# Fitting an Antibody Fv to a Prevent-Host-Death Protein

A helical surface that mixes hydrocarbon side chains with charged ones poses a chemical problem: a binder must cover the former without burying the latter away from water or a polar partner. Here that surface belongs to the prevent-host-death protein of Aureimonas. All structures are modeled, so every effect on binding is a prediction, not a measurement.

Target sequence: MFVPKGDEHLTLADCARAKRNCALLIKARGKVPILLEIWEDIKAFERQLMNNDNLDLEVEMALRGAA

Starting Fv: VH: QVQLPESGPRLVKPSETLSLTCSVSGELDSTDIFIWTWIRQHPGKGLEWIGNILVFGLTGYSPSLKTRLTISIDTSKNQFYLRLNSATAADTAVYYCARREFDYNERRNKVINKMVWGQGTTVTVSS VL: DIVMTQSPLSLPVTPGEPASISCRSSQSFLSSNGNSNSDWYLQKPGQSPQLLIYLVSDRASGVPDRFSGSGSGTYFTLKISRVEAEDVGVYYCMQSLGSLSTFGQGTKVEIK

A model of the two together, with the target as the first chain:
């Protein structure tokens, strides 16, 4: 699994930019399999970044003991 | 000029792991959608698609190689990798890496598809 | 497994004449809820392959308009309207089904 934290340079901003470009491609050429795979690639990574951010918040709350 | 050097020629013993690295050098276009592909060509034979990895990590593997195959990418190093376990003589081939990118030209209302190929590297699996 | 079958496998041509290569897949790529992803590649003698046609009919950058692609479902065609000597080499179709791709066996085009 591709882990986006630490040494990775891919961010949610990269996902947003790629998603817009992919949406333009799909609008221009339709729902062809390769474009749908690209779309899923972006969405899956986006979900992983969001899940990691949620975990980081949960860990910080646990360390503080204030939650 | 963008270049995609593969690792140099490799001699691999049967049952060992075949490992290749593709490095990107030169100026890259600033598009956001890439497909990194490994392809091989056996002596005197046609092209065989091995697998690909998309820029955000999604992989596709050839069914005949899937159980032995790992493709991975390190975007911070502009490198992508091929690992093929349990090599046999049937894995002897020229291995190519390739990077495919998609872009949309709004002025022409057109999909633009670019592809850059490496020069290929020969891997021999032999005792 | 998806099998891609090219015809002919060997195509001797005379410069200035048209040429046609066909590619048939054992399965429809429409079953993956998308349109066809058909590409054509040329490998000239001693060179790495190069992309000619993508998405069935779109020419890659720098490819002359004498090359055209067409087809749908399981059957795809590459046409060269007037063959030139520089067009010799092995032509491959490639089909994609989601994240899975397969090359045809190749068609060797040579000057007779």

HC and LC mark the binder's heavy and light chains, each numbered sequentially. Every variant is made from and compared with the baseline, the best design so far.

## Variant 1: HC L54R and Y104V

HC Leu54, in CDR-H2, rests on target Glu37, Ile38 and Asp41, while HC Tyr104, in CDR-H3, covers target Leu24, Leu25 and Ala28. Predicted binding after both replacements is reduced, and the baseline stays. No reliable pose emerges; lost hydrophobic packing at either position could be responsible.

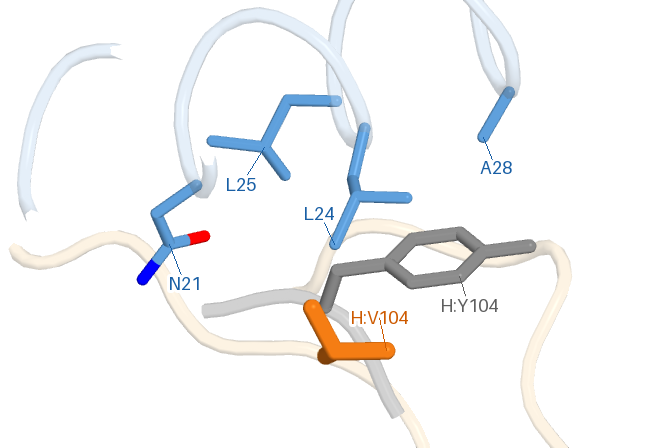
HC Y104V overlaid on the baseline pose near target Asn21, Leu24, Leu25 and Ala28, with the old side chain gray, the new one orange and target residues blue. In every panel, a dashed line is a polar contact in that particular model; only those that persist from model to model count as bonds in the text.

## Variant 2: HC F102L

HC Phe102, in CDR-H3, lies against target Leu25, Ile34 and Ile38. With leucine introduced, computed affinity holds about steady, and the baseline keeps phenylalanine. Leucine only grazes target Leu25, Leu35 and Ile38, so a snug aromatic fit seems dispensable here.

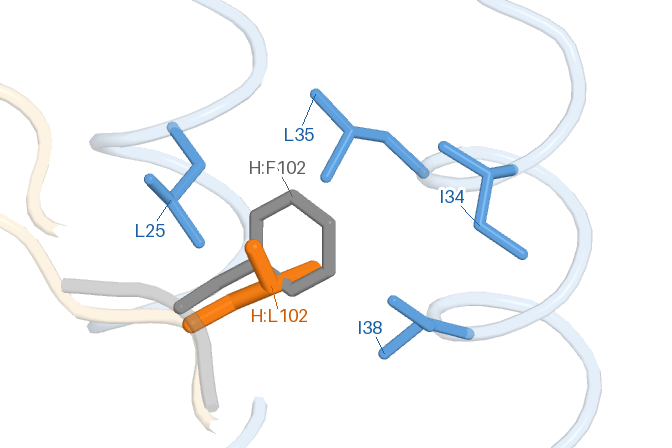
HC F102L beside target Leu25, Ile34, Leu35 and Ile38.

## Variant 3: HC I35L and V111R

HC Ile35, in CDR-H1, touches target Ile34, and HC Val111, in CDR-H3, touches target Leu25 and Arg29. Binding is expected to decrease relative to the baseline, so both replacements are dropped.

HC Leu35 still meets target Ile34, but HC Arg111 finds no lasting partner. The pose shifts, and HC Asp32 loses its salt bridge to target Arg17. Repulsion from target Arg29 is plausible, though neither replacement is tested alone.

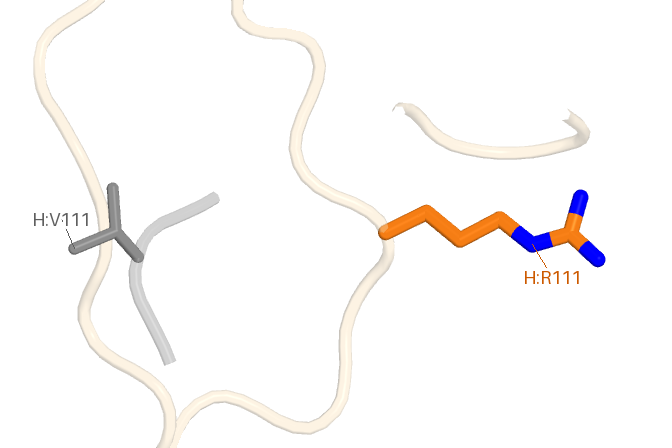
HC V111R, with the old binder overlaid on the new pose and no target residue near enough to draw.

## Variant 4: HC G57D

The backbone of HC Gly57, in CDR-H2, hydrogen-bonds to target Asp41. Predicted binding after the replacement is greatly reduced, and glycine stays. The variant has no dependable pose. Aspartate may repel target Asp41 or strain a turn that suits flexible glycine.

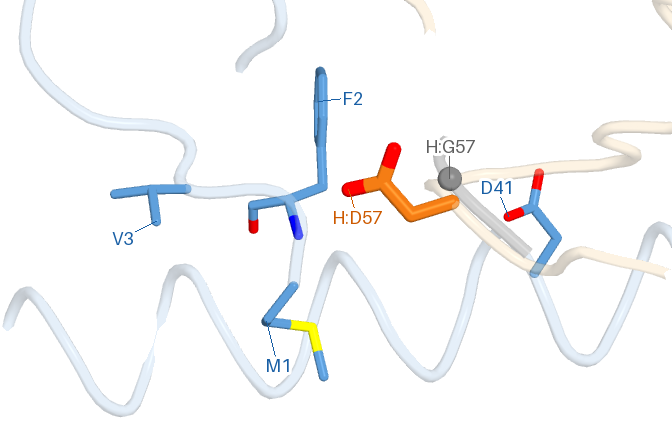
HC G57D overlaid on the baseline pose near target Met1, Phe2, Val3 and Asp41.

## Variant 5: LC N35I

LC Asn35, in CDR-L1, leans on target Val32. With isoleucine introduced, modeled affinity is essentially unchanged, and asparagine stays. Isoleucine meets the same valine and HC Ile35 gains contact with target Ile38, but the extra nonpolar contact apparently adds little.

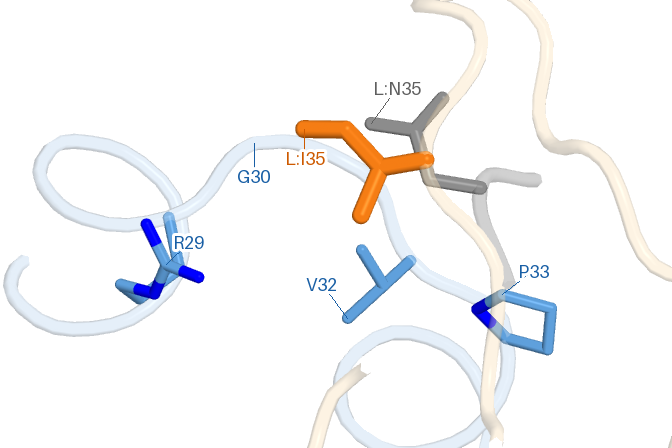
LC N35I beside target Arg29, Gly30, Val32 and Pro33.

## Variant 6: HC G60H

HC Gly60, in CDR-H2, has no persistent target contact. With histidine there, binding is expected to increase, and this variant becomes the baseline.

The imidazole lies against target Glu37 and hydrogen-bonds to it, probably helping by giving the carboxylate a partner where glycine offers no side chain. Elsewhere, HC Ile35 reaches target Ile38, while HC Tyr104 leaves target Leu25.

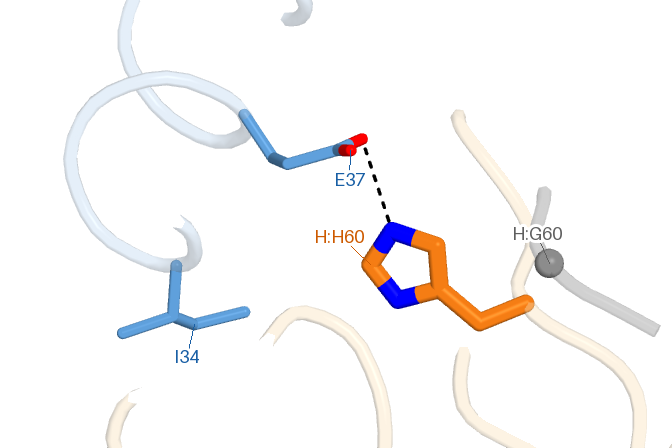
HC G60H beside target Ile34 and Glu37.

## Variant 7: HC N109F

HC Asn109, in CDR-H3, just brushes target Ala28. Predicted binding after the replacement is reduced, so the baseline stands. The ring finds no stable contact, and although LC Leu97 reaches target Arg29, HC His60 loses its hydrogen bond to target Glu37. That loss may explain the decline.

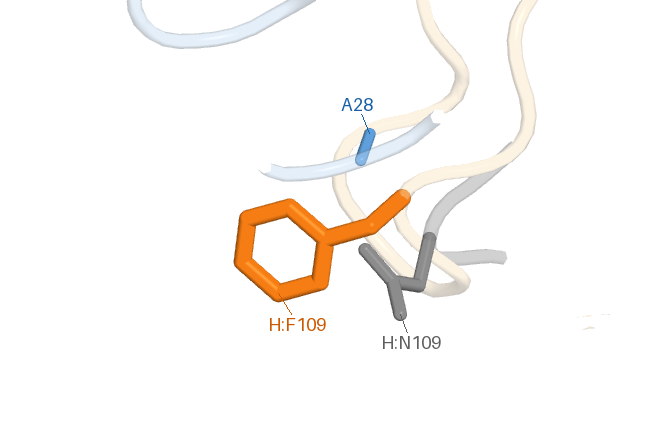
HC N109F beside target Ala28.

## Variant 8: HC F56H

HC Phe56, in CDR-H2, nests among target Leu10, Asp14, Cys15, Ala18, Asp41, Ile42 and Phe45, with its backbone hydrogen-bonded to Asp41. With histidine introduced, computed affinity falls sharply, and phenylalanine stays. No trustworthy pose results. A smaller, polar ring probably suits this largely hydrophobic pocket poorly.

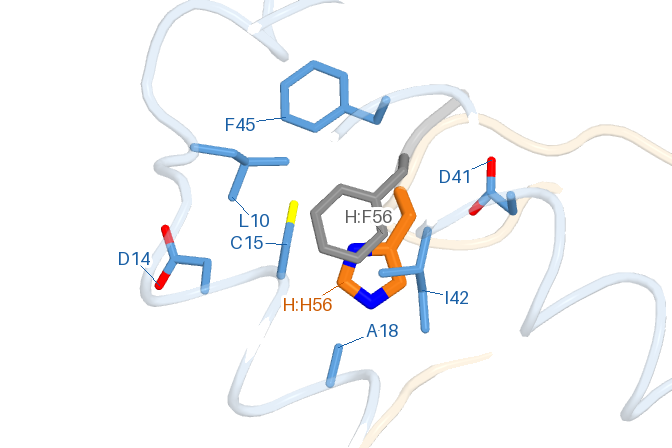
HC F56H overlaid on the baseline pose among target Leu10, Cys15, Ala18, Ile42 and Phe45.

## Variant 9: HC F56K and D103E

HC Phe56 fills that pocket, whereas HC Asp103, in CDR-H3, only skims target Leu25. Binding is expected to drop far below the baseline, and neither replacement is kept. The pose is uncertain. Burying lysine's charge would be costly, although HC D103E may also contribute.

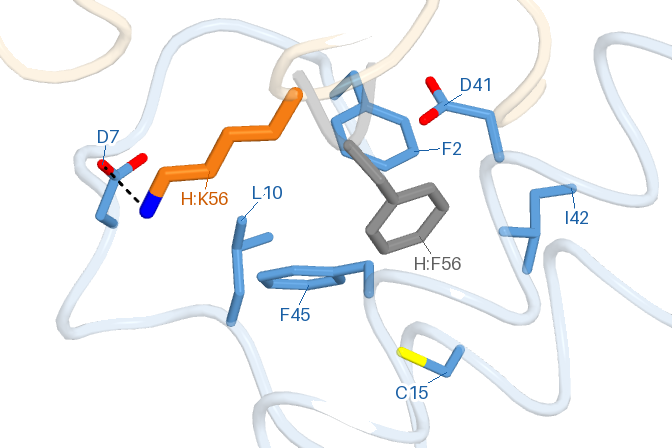
HC F56K with target Leu10, Cys15, Asp41, Ile42 and Phe45.

## Variant 10: HC L58K and LC S96T

HC Leu58, in CDR-H2, touches target Asp41 and hydrogen-bonds to it through the backbone; LC Ser96, in CDR-L3, has no regular partner. Predicted binding after both replacements is about unchanged, and the baseline stays.

Lysine keeps those contacts and adds a salt bridge to target Glu37, while threonine grazes target Ile34. The bridge may merely repay the cost of removing water from its charges.

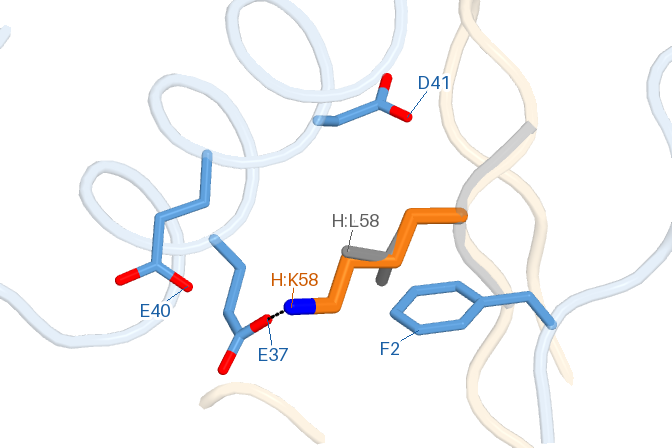
HC L58K beside target Phe2, Glu37, Glu40 and Asp41.

## Variant 11: LC G98S

LC Gly98, in CDR-L3, scarcely reaches target Pro33. With serine introduced, modeled affinity rises, and the replacement joins HC G60H in the baseline.

Serine itself only brushes target Pro33, Ile34 and Glu37, but neighboring LC Ser99 gains a backbone hydrogen bond to target Glu37. The benefit may therefore come from settling the loop. It arrives despite lost packing of HC His60 on target Glu37 and HC Tyr104 on target Leu24.

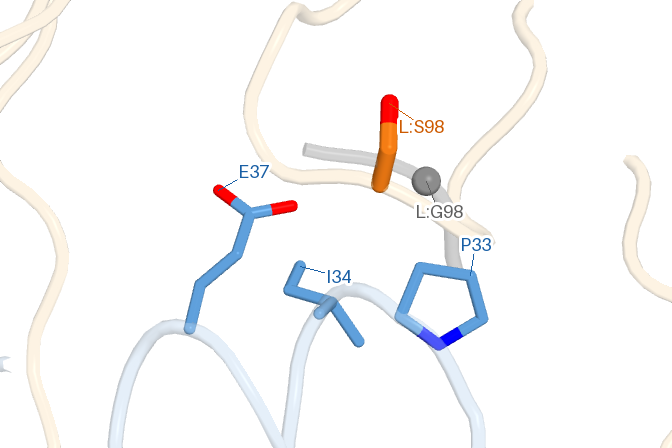
LC G98S beside target Pro33, Ile34 and Glu37.

## Variant 12: HC D32S

HC Asp32, in CDR-H1, pairs with target Arg17 in the starting design but has no lasting contact in this baseline. With serine there, binding is expected to decrease steeply, so aspartate stays.

Serine grazes target Phe2, and the binder shifts. HC Leu54 leaves target Glu37 and LC Leu97 leaves target Val32, while HC His60 and Tyr104 regain packing. These exchanges do not readily explain so large a loss.

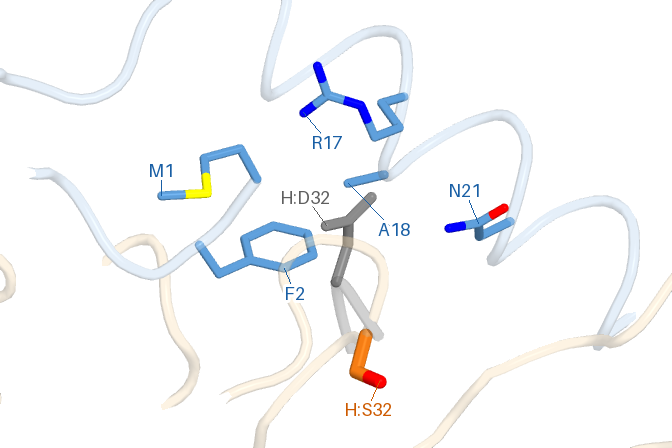
HC D32S with target Phe2, Arg17, Ala18 and Asn21.

## Variant 13: HC Y104R and LC N35I

HC Tyr104 now rests on target Ala28, and LC Asn35 lightly touches target Arg29. Predicted binding after both replacements is roughly unchanged, and neither is kept. HC Arg104 only skims target Ala28, while LC Ile35 settles against target Arg29. The effects may be small or may cancel.

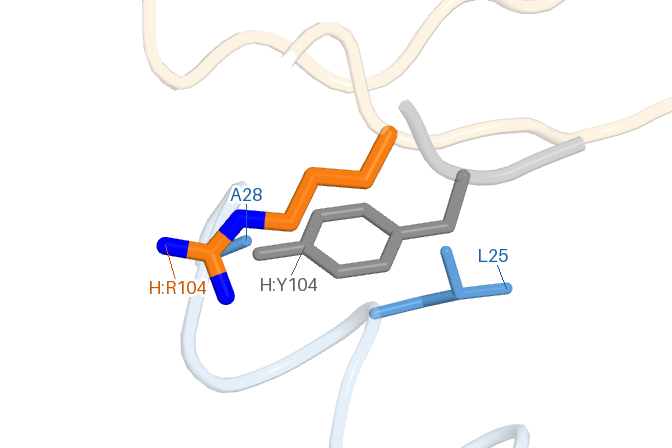
HC Y104R beside target Leu25 and Ala28.

## Variant 14: LC S99H

LC Ser99, in CDR-L3, hydrogen-bonds to target Glu37 through both backbone and side chain. With histidine introduced, computed affinity falls heavily, and serine stays. Histidine touches the glutamate but makes neither bond, and HC Arg100 leaves target Ile34. The small hydroxyl probably permits a geometry that the ring cannot match.

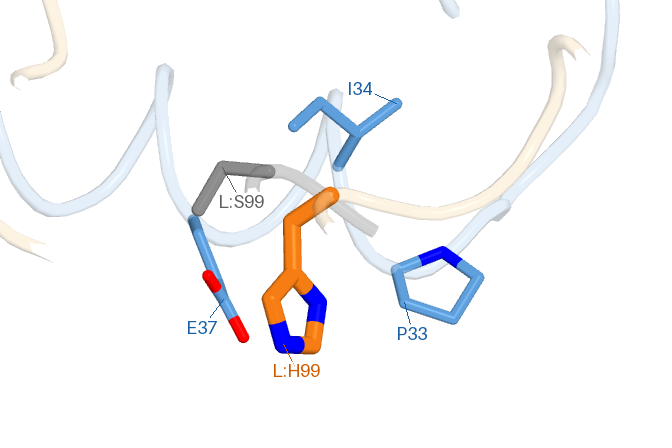
LC S99H beside target Pro33, Ile34 and Glu37.

## Variant 15: HC L54F and LC L97W

HC Leu54 contacts target Glu37, Ile38 and Asp41. LC Leu97, in CDR-L3, covers target Val32 and Pro33 and shares a backbone hydrogen bond with target Ile34. Binding is expected to increase, and both replacements enter the baseline.

Each aromatic residue keeps its predecessor's partners, perhaps covering them more fully. LC Asn35 gains hydrogen bonds to target Arg29, while HC Arg100 leaves target Ile34 and HC Val111 leaves target Leu25. Neither replacement can be credited alone.

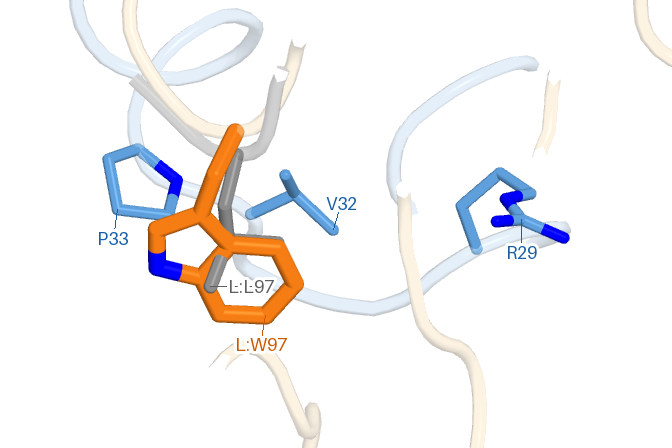
LC L97W beside target Arg29, Val32 and Pro33.

## Variant 16: HC I33L and F56N

HC Ile33, in CDR-H1, contacts target Asn21, Cys22 and Ile38, and HC Phe56 occupies its pocket. Predicted binding after both replacements is greatly reduced, and the baseline stands.

Leucine trades target Ile38 for Ala18. Asparagine keeps the backbone bond to target Asp41 but packs only against target Phe45, and HC Gly57 and Leu58 lose their bonds to that aspartate. An underfilled pocket is the likeliest cause, though HC I33L is not tested separately.

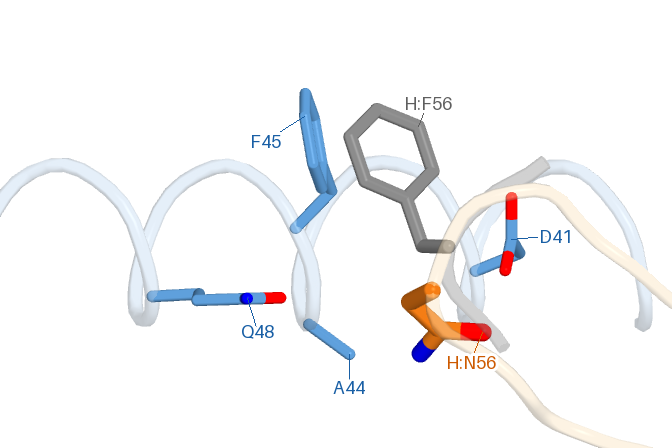
HC F56N, with the old binder overlaid on the new pose, near target Asp41, Ala44, Phe45 and Gln48.

## Variant 17: LC N35T

LC Asn35 now lies against target Arg29, hydrogen-bonding to it and to the target backbone at Ala28 and Arg29. With threonine introduced, modeled affinity holds about steady, and asparagine stays. Threonine retains the packing and the bond to the arginine's backbone. New contacts, including a bond from LC Asn33 to the backbone of target Lys27, may offset the losses.

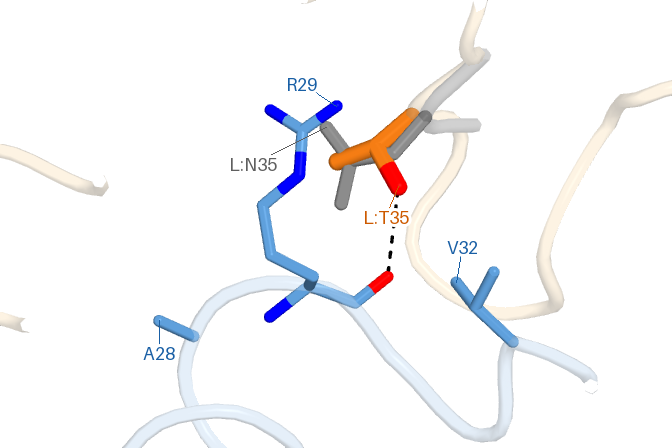
LC N35T beside target Ala28, Arg29 and Val32.

## Variant 18: HC L58E

HC Leu58 still meets target Asp41 through packing and a backbone hydrogen bond. With glutamate there, binding is expected to stay about level, and leucine remains. Both contacts survive despite the nearby like charges. Since lysine is also tolerated, the backbone probably matters more here than the side chain.

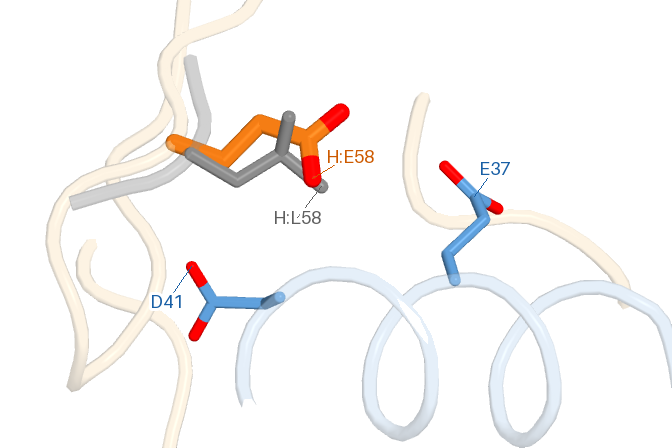
HC L58E beside target Glu37 and Asp41.

## What the target wants from a binder

The best design carries HC L54F and G60H with LC L97W and G98S, and is predicted to bind far better than the start.

Final Fv: VH: QVQLPESGPRLVKPSETLSLTCSVSGELDSTDIFIWTWIRQHPGKGLEWIGNIFVFGLTHYSPSLKTRLTISIDTSKNQFYLRLNSATAADTAVYYCARREFDYNERRNKVINKMVWGQGTTVTVSS VL: DIVMTQSPLSLPVTPGEPASISCRSSQSFLSSNGNSNSDWYLQKPGQSPQLLIYLVSDRASGVPDRFSGSGSGTYFTLKISRVEAEDVGVYYCMQSWSSLSTFGQGTKVEIK

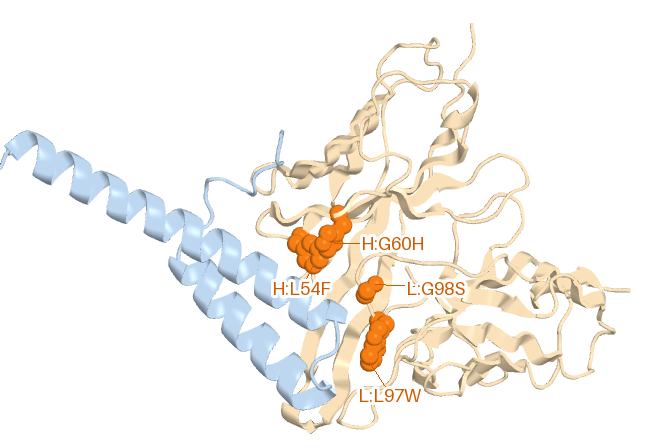
The final complex, with the target pale blue, the binder pale orange and side chains that differ from the start as orange spheres.

The predictions favor phenylalanine at HC 56, filling the pocket lined by target Leu10, Cys15, Ala18, Ile42 and Phe45, and glycine at HC 57, within a stretch of backbone that holds target Asp41. Target Glu37 is best served by hydrogen bonds from HC His60 and LC Ser99, with serine at LC 98 alongside. Aromatic residues at HC 54 and LC 97 are favored as a pair, and aspartate is preferred over serine at HC 32 for reasons that remain unclear.

There is more latitude at HC 58, HC 102 and LC 35. The changes to avoid are polar or charged residues at HC 56, aspartate at HC 57, histidine at LC 99 and phenylalanine at HC 109. Arginine at HC 54 or HC 111 is also suspect, although each appears only alongside another replacement.